# Mutating an antibody Fv against a lipoyl-binding domain-containing protein

The target was a lipoyl-binding domain-containing protein from Levilactobacillus.

Target sequence, possibly a single domain: MWWEQRHAIYRLGITSDAIQQLGKISFAELLVEPDQVLDQDQDILEVESDKTVQNFKTPFEGTVVDVNHFLVENPDAINSNRQLENWVLDIRIDFD

Starting Fv, numbered sequentially along each chain: VH: EVQLQESGTELVKPGASVKISCKASGYNSTKYVMHWVKQRPEQGLEWIGYIAPRKGKAKYNEKFKVKATLTADQSSSTAYMQLNSLTSEDSAVYFCKRNSSTKERREYWGQGTTLTVSS VL: DIELTQSPSSLSASLGGKVTITCKASQDIGKYLGWYQHKPGKGPRLLIHYTSRLQPGIPSRFRGSGSGRDYSFSISNLEGGDIATYYCLQYYYPYTFGGGTKLEIK

Predicted starting complex, target first:
């Protein structure tokens, strides 16, 4: 996962290396929702491809601010190397 | 189906305290923060804070840090807001809310609790 | 806390017309801004999140834009059902509502 810090908010997305290893995507599911409180290393996205089934995890504990609904609606966007399309969620670190 | 049911309308005296409840159903409320919002006709909407039931921790708007105390009871899926040292400025409608789900993409709001502080 | 300055505080417009409401933040809020509609006797309703993304079921005549500190909201082809008070909300850190704009239709 890559991340981008925006003050107390971190945007999480899928790295170029992970995208290359995934192959053709057939299914994606967001495992978390806005306002949900996450633990470190909690699963946040499940992806099925022609090569594998892979879960992506949050590197941070915190509160989900927003999720990228576009990924679920358009799983092919995960194969995009553009951060505007392959981000997964925004998380706020506000409870230590 | 997600539902947020607030406690009933309250009429209280100045200087007293009140505890407003918000019972959640249709989802695992312990995993999500619960927001509280104050609504007055002339002053509009104000965010009070939110409570994380599983962590037992809350985040507050600085304006309400002394006025409000947010708590939650995981076993009953109920969040609470206590308001202290009531004045006429606390007369308002108080909403609990949860942010949008990924499935329905809508916010969930309680029906509102009308608090009247009589002089 | 981050403050939102919403302008104007009230508007009067004609059916079929267009109105624009602005919201200025005290600092860069990274497009973490939503727009709410509030009618008397009902709970607030989120119309737009993340500056410009319409919630499901919201007509495209509602529009939002902006970046940094400066944000706009517009309603085109005004209808009687649009009579309401409108609020911006920043959710960058942590949450702040704008002062509201009361819309009347003459």
């Amino acid at each position: 996962m890559w991340w981008e810090q925006r003050h107390a908010i971190y945007r999480l997305g899928i790295t170029s290396d992970a995208i290359q290893q995934l192959g053709k995507i057939s299914f994606a599911e967001l495992l978390v929702e806005p306002d949900q409180v996450l633990d470190q290393d909690q699963d946040i996205l499940e992806v099925e491809s022609d090569k594998t089934v892979q879960n992506f995890k949050t590197p941070f504990e915190g509160t989900v601010v927003d999720v990228n609904h576009f990924l679920v609606e358009n799983p092919d966007a995960i194969n995009s190397n553009r951060q505007l399309e392959n981000w997964v969620l925004d998380i706020r670190i506000d409870f230590d | 189906e997600v539902q947020l049911q607030e406690s009933g309308t309250e009429l209280v005296k100045p200087g007293a305290s009140v505890k407003i409840s918000c019972k959640a159903s249709g989802y695992n409320s312990t995993k999500y923060v619960m927001h509280w919002v104050k609504q007055r006709p002339e002053q509009g909407l104000e965010w009070i804070g939110y409570i994380a039931p599983r962590k037992g921790k809350a985040k507050y708007n600085e304006k309400f840090k002394v006025k409000a105390t947010l708590t939650a009871d995981q076993s009953s899926s109920t969040a609470y807001m206590q308001l202290n040292s009531l004045t006429s400025e606390d007369s308002a409608v108080y909403f609990c809310k949860r942010n949008s789900s990924t499935k329905e993409r809508r916010e969930y709001w309680g029906q509102g609790t009308t608090l009247t502080v009589s002089s | 806390d981050i403050e939102l300055t919403q302008s104007p505080s009230s508007l009067s417009a004609s059916l079929g017309g267009k109105v624009t409401i602005t919201c200025k933040a005290s600092q860069d809020i990274g497009k973490y801004l939503g727009w709410y509609q509030h009618k008397p006797g009902k709970g607030p309703r989120l119309l737009i999140h993340y500056t410009s993304r319409l919630q499901p079921g919201i007509p495209s005549r509602f529009r939002g834009s902006g970046s940094g500190r400066d944000y706009s909201f517009s309603i085109s082809n005004l209808e009687g059902g649009d009579i309401a008070t409108y609020y911006c909300l920043q959710y960058y850190y942590p949450y702040t509502f704008g002062g509201g704009t009361k819309l009347e239709i003459k």

All structures and binding effects described here were computed, and none was observed experimentally.

## 1. Heavy T102D

Heavy T102D, in CDR-H3, left predicted affinity about the same. The threonine had rested against target E33 and H69. Aspartate hydrogen-bonded to H69 and, through its backbone, to E33, while light Y50 gained a hydrogen bond to target R11. Trading packing for polar contacts brought no clear benefit, and the starting design remained the incumbent, the best so far.

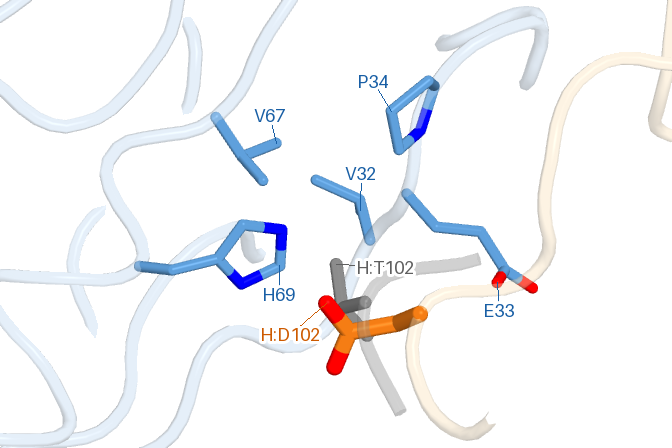
Heavy T102D near target E33 and H69, with the old side chain gray, the new one orange and target residues blue. Each close-up shows one of several predicted models, with close polar atoms joined by dashes; the text goes by what most predictions agree on, which may be fewer bonds.

## 2. Light R53K/Y92F

With light R53K/Y92F, the mutant was about as likely to bind, by the model, and was not kept. In CDR-L2, R53 had only grazed target W87, and lysine found no lasting partner. In CDR-L3, phenylalanine lost the tyrosine's hydrogen bond to the backbone of target R6 but still lay against R6 and H7, suggesting that the hydroxyl was dispensable.

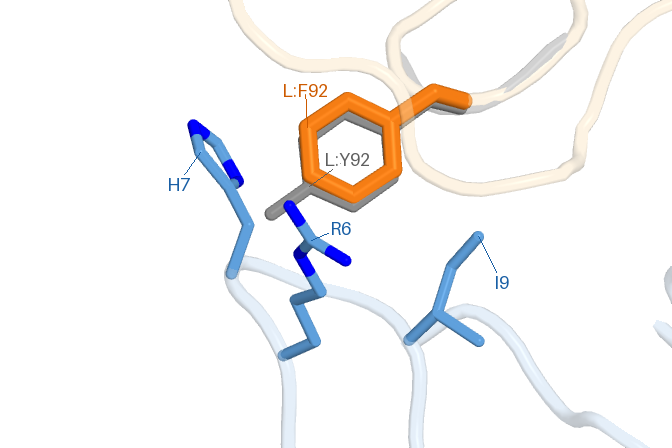
Light Y92F beside target R6, H7 and I9.

## 3. Heavy Y32W

Predicted affinity hardly moved with heavy Y32W in CDR-H1. Tyrosine had hydrogen-bonded to target E33 and leaned on D35 and Q36, whereas tryptophan simply packed against these residues. The site apparently tolerated a larger ring without rewarding it, so the incumbent stayed.

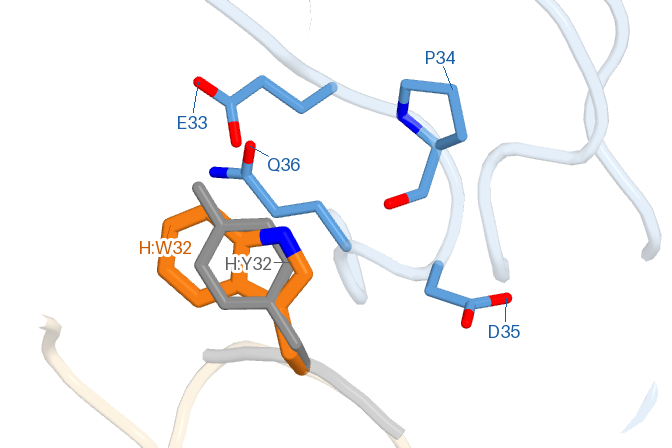
Heavy Y32W beside target E33, D35 and Q36.

## 4. Heavy K31D/Y32F

Heavy K31D/Y32F increased predicted affinity and became the incumbent. Heavy position 31 kept its backbone hydrogen bond to target V37, an interaction that needs no particular side chain. Phenylalanine replaced the hydrogen bond to target E33 with packing and stayed against D35 and Q36. These small changes did not explain the gain, and neither mutation could be credited alone.

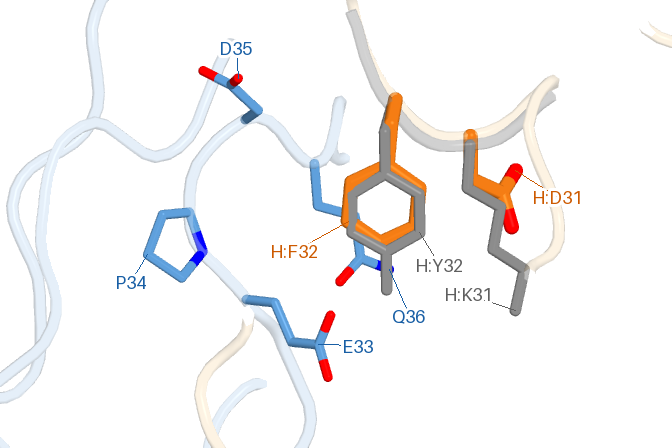
Heavy K31D/Y32F near target E33, P34, D35 and Q36.

## 5. Light P94W

Light P94W, in CDR-L3, made the design more likely to bind, by the model, and was carried forward. Proline had scarcely reached target R92, but tryptophan lay against both R92 and D94. Neighbouring light Y95 gained packing and a hydrogen bond with R92, although heavy V33 lost touch with target F95. A broad aromatic ring suits arginine's flat, charged end, which may explain the improvement.

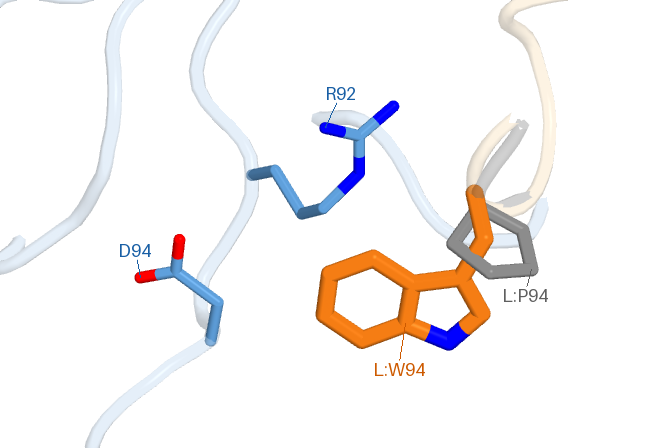
Light P94W beside target R92 and D94.

## 6. Heavy F32R/V33K

Predicted affinity decreased sharply with heavy F32R/V33K, and this CDR-H1 mutant was discarded. Arginine traded the ring's packing for a salt bridge to target E33, while heavy R98 lost its own bridge to that residue. Lysine formed a salt bridge with target D35, but lost valine's backbone hydrogen bond there and brought positive charge close to target R92. The new ion pairs probably could not repay the disturbed fit.

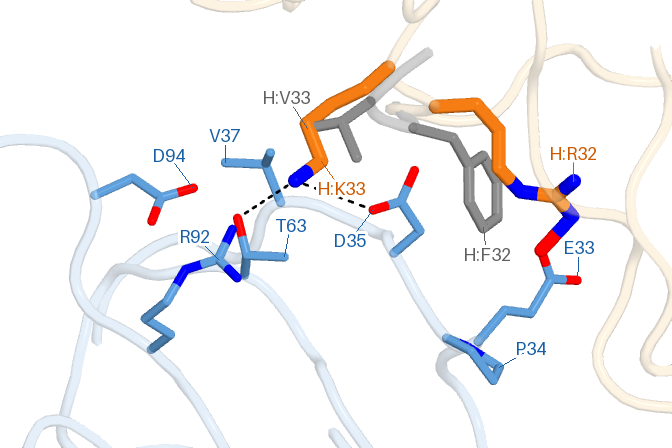
Heavy F32R/V33K among target E33, D35, T63 and R92.

## 7. Light Y95R

The light Y95R mutant was far less likely to bind, by the model, and was dropped. This CDR-L3 tyrosine had packed against target R92 and hydrogen-bonded to it. Arginine paired with target D35 instead, and light W94 also lost its packing with R92. The aromatic contacts around R92 seemed worth more than an added salt bridge.

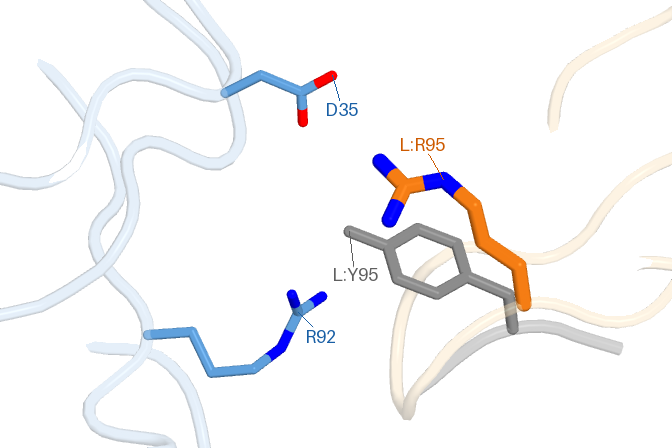
Light Y95R with target D35 and R92.

## 8. Heavy R98G and light Y92F

Combining heavy R98G with light Y92F increased predicted affinity, giving a new incumbent. Glycine removed a CDR-H3 salt bridge to target E33, and phenylalanine preserved the packing against target R6 and H7. Elsewhere, heavy K97 gained a salt bridge to target D35, heavy Y50 a hydrogen bond to R92, and light Y32 contact with V65, while heavy N99 and T102 lost contacts. Glycine may have let the loop settle differently, but it was never tested alone.

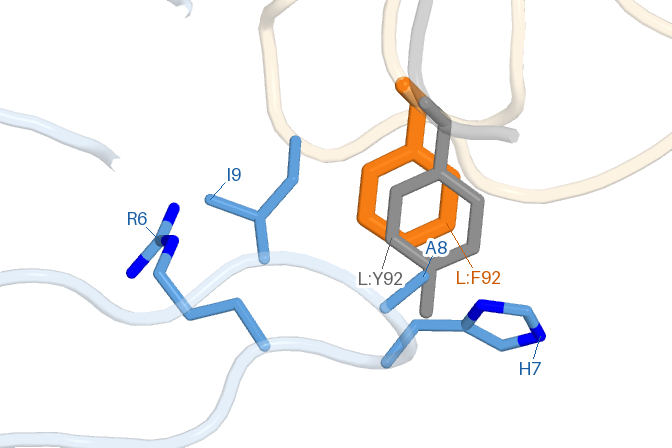
Light Y92F beside target R6, H7, A8 and I9.

## 9. Heavy R54F

Heavy R54F, in CDR-H2, caused a large decrease in predicted affinity and was rejected. Arginine had hydrogen-bonded to the backbone of target V37 and formed a salt bridge with D39. Phenylalanine could do neither and made no stable contact. The pose shifted, and heavy D31 and F32 lost contacts with target V37, E33 and D35, suggesting that the arginine helped position CDR-H1 as well.

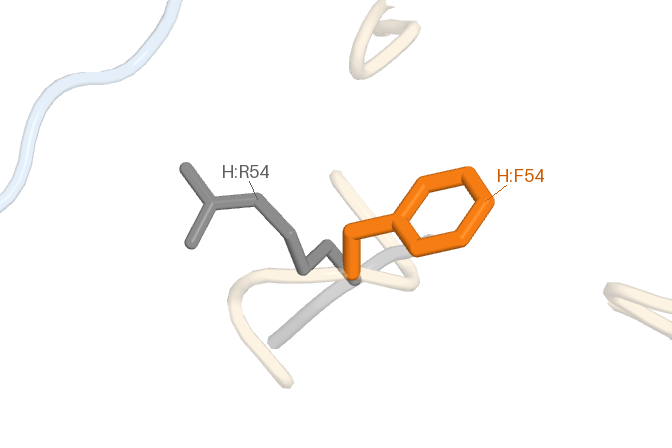
Heavy R54F, with the old binder overlaid on the new pose and no target residue near enough to draw.

## 10. Heavy Y50W and light Y32K

Heavy Y50W with light Y32K was much less likely to bind, by the model, so the incumbent stood. In CDR-H2, tryptophan still touched target F95 but lacked the tyrosine's hydrogen bonds to R92 and D94. In CDR-L1, lysine gained salt bridges to target D66 and D90, but abandoned R6 and approached the like-charged R11. Either substitution could have caused the decline.

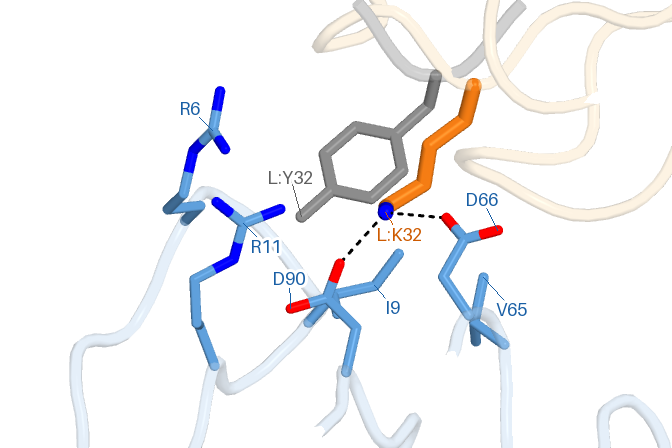
Light Y32K among target R6, R11, D66 and D90.

## 11. Heavy Y50N/K55R

Predicted affinity decreased steeply for heavy Y50N/K55R, in CDR-H2, and the pair was set aside. Arginine reproduced lysine's packing against target V37 and its salt bridges to D39 and E61. The short asparagine, however, lost the tyrosine's hold on target R92, D94 and F95, and CDR-H1 contacts also slipped. Y50N was therefore the likelier cause, though it was not isolated.

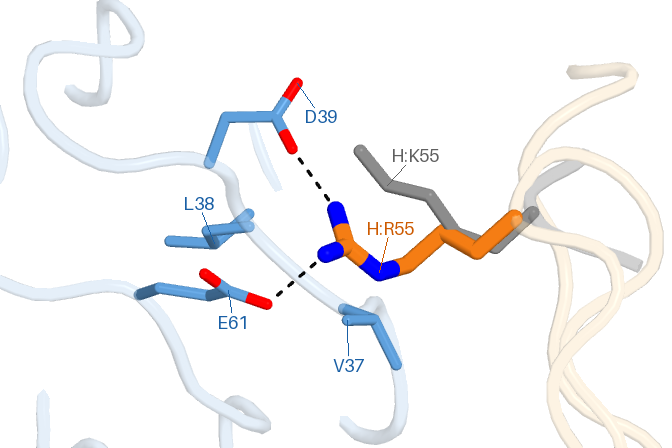
Heavy K55R near target V37, D39 and E61, with the old binder overlaid on the new pose.

## 12. Heavy R54S/S100M

Heavy R54S/S100M left the design less likely to bind, by the model, and was not adopted. Serine lost the arginine's bonds to target V37 and D39. In CDR-H3, where S100 had merely brushed target E33, methionine added packing and a backbone hydrogen bond with P34. This apparently did not make up for the missing arginine.

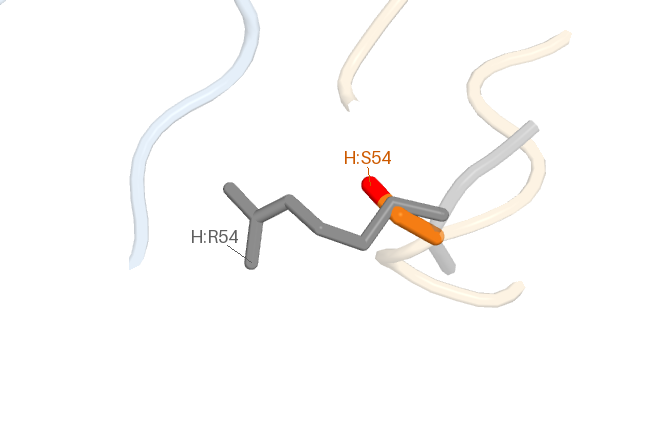
Heavy R54S, with the old binder overlaid on the new pose and no target residue within drawing range.

## 13. Heavy Y50G and light Y32F

A large decrease in predicted affinity ruled out heavy Y50G with light Y32F. Glycine retained only faint contact with target F95 and no bonds to R92 or D94. Phenylalanine stayed against target I9, V65 and D90, but lost contact with R6 and the hydrogen bond to D90. Each site had lost a hydrogen-bonding hydroxyl, and their shares of the cost could not be separated.

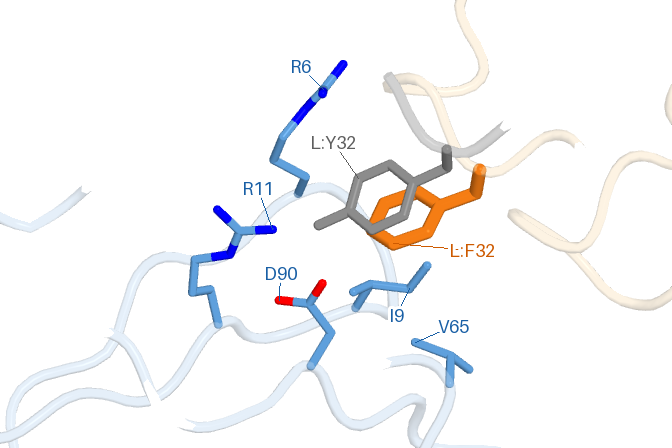
Light Y32F beside target R6, I9, V65 and D90.

## 14. Heavy N99G

Heavy N99G, in CDR-H3, made little difference to predicted affinity, and the incumbent was retained. Asparagine had hydrogen-bonded to the backbone of target P34, and glycine made no persistent contact. That bond apparently contributed little on balance.

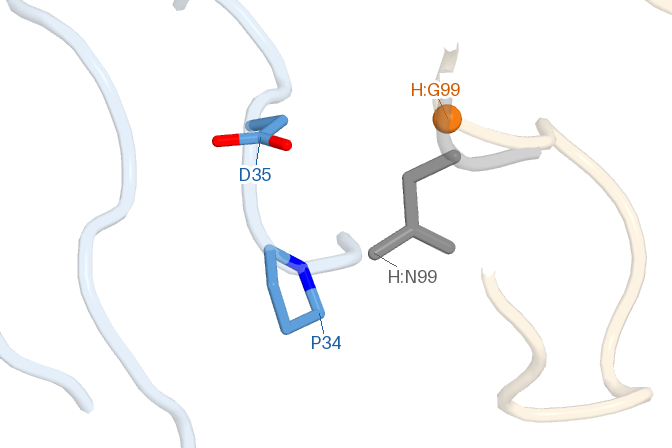
Heavy N99G near target P34 and D35.

## 15. Light Y50R/Y91F

By the model, light Y50R/Y91F was far less likely to bind, and it was not kept. In CDR-L2, a hydrogen bond to target R11 gave way to an arginine near that same positive charge. In CDR-L3, phenylalanine stayed against target V65 and gained a backbone hydrogen bond to R92, but lost the tyrosine's packing and hydrogen bond with D66. Repulsion and the missing hydroxyl may both have contributed, and CDR-H1 lost contacts too.

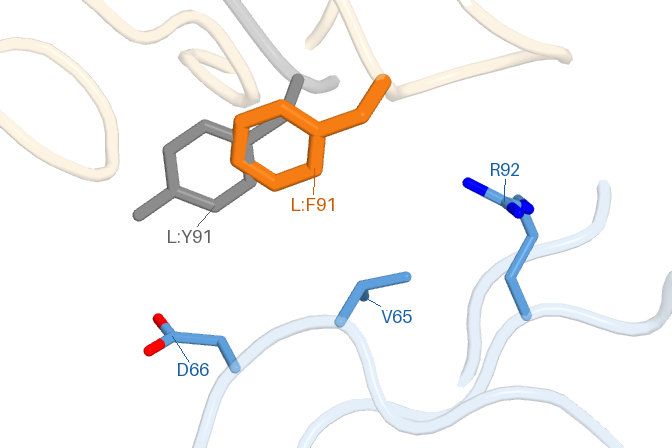
Light Y91F near target V65, D66 and R92.

## 16. Heavy V33R/N99I

Heavy V33R/N99I greatly decreased predicted affinity and was discarded. Valine had fitted against target D35 and T63, and asparagine had bonded to the P34 backbone. The mutant could not be placed reliably on the target, so its contacts were unknown. As with V33K, a long cation may have been unsuitable near target R92, but isoleucine could also have interfered.

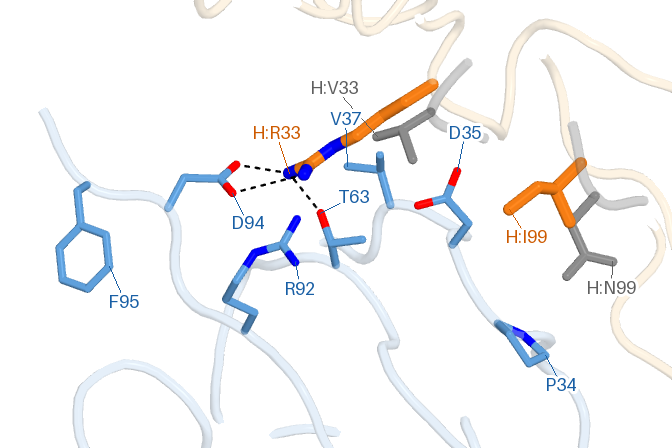
Heavy V33R/N99I with target P34, D35, T63 and R92.

## 17. Heavy F32Y and light Y32W

Predicted affinity decreased with heavy F32Y and light Y32W, leaving the incumbent in place. The restored heavy tyrosine touched target D35 and Q36 but no longer E33. The light tryptophan kept its hydrogen bond to target D90, while losing the one to R6 and the contact with V65. Both rings seemed to fit less completely than those they replaced.

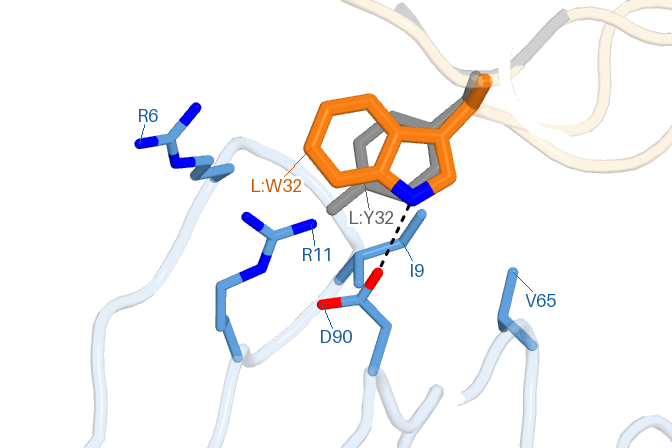
Light Y32W beside target R6, I9, V65 and D90.

## 18. Heavy R54W/A58M

The CDR-H2 mutant heavy R54W/A58M was much less likely to bind, by the model, and was rejected. Methionine, like alanine, only skimmed target F95. Tryptophan lost the arginine's bonds to target V37 and D39, and the CDR-H1 contacts lost with R54F disappeared again. That resemblance pointed to the arginine's removal as the main cause.

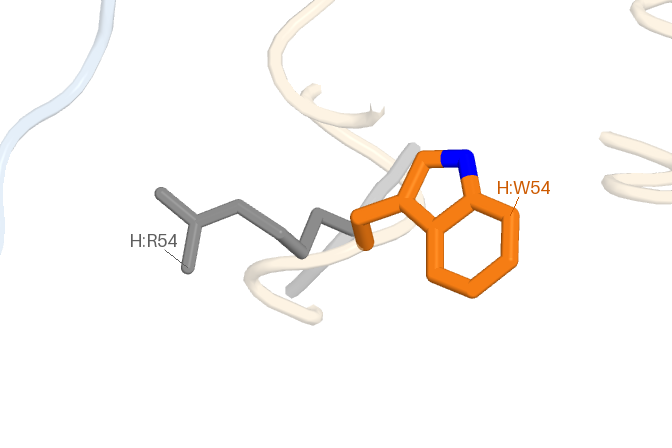
Heavy R54W, with the old binder overlaid on the new pose and no target residue close enough to show.

## The final design and what the target favors

The best design was mutant 8, carrying heavy K31D/Y32F/R98G and light Y92F/P94W. Its predicted affinity was far higher than that of the start, and its interface was modelled with confidence.

Final sequences: VH: EVQLQESGTELVKPGASVKISCKASGYNSTDFVMHWVKQRPEQGLEWIGYIAPRKGKAKYNEKFKVKATLTADQSSSTAYMQLNSLTSEDSAVYFCKGNSSTKERREYWGQGTTLTVSS VL: DIELTQSPSSLSASLGGKVTITCKASQDIGKYLGWYQHKPGKGPRLLIHYTSRLQPGIPSRFRGSGSGRDYSFSISNLEGGDIATYYCLQYFYWYTFGGGTKLEIK

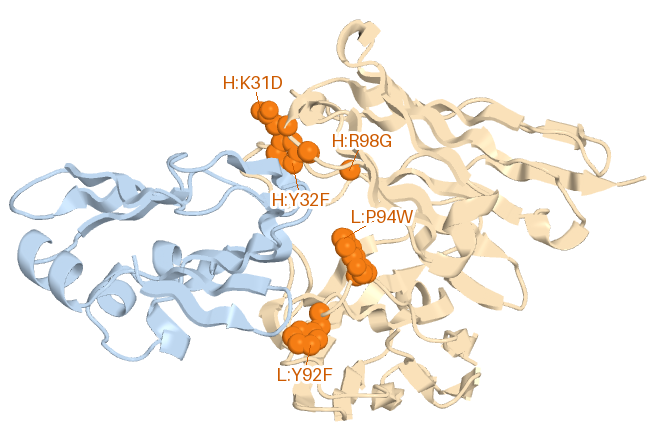
The final complex, with the target pale blue, the binder pale orange and side chains that differ from the start as orange spheres.

On the heavy chain, the predictions favored arginine at 54, bonding to target V37 and D39, with a cation at 55 reaching D39 and E61. They favored phenylalanine at 32 and compact valine at 33, where CDR-H1 made backbone hydrogen bonds to the target strand containing D35 and V37. Tyrosine at 50 suited target R92, D94 and F95, although its replacements were only tested in pairs.

On the light chain, the clearest preference was for aromatic W94 and Y95 against target R92. Paired mutants also supported tyrosines at 32, 50 and 91, whose hydroxyls could bond to target R6 and D90, R11, and D66, respectively. Phenylalanine sufficed at 92.

The predictions argued against replacing heavy R54, stripping hydrogen bonds from those tyrosines, or placing new positive charge near target R11 or R92. Even where such a charge found an acidic partner, the mutant's predicted affinity decreased.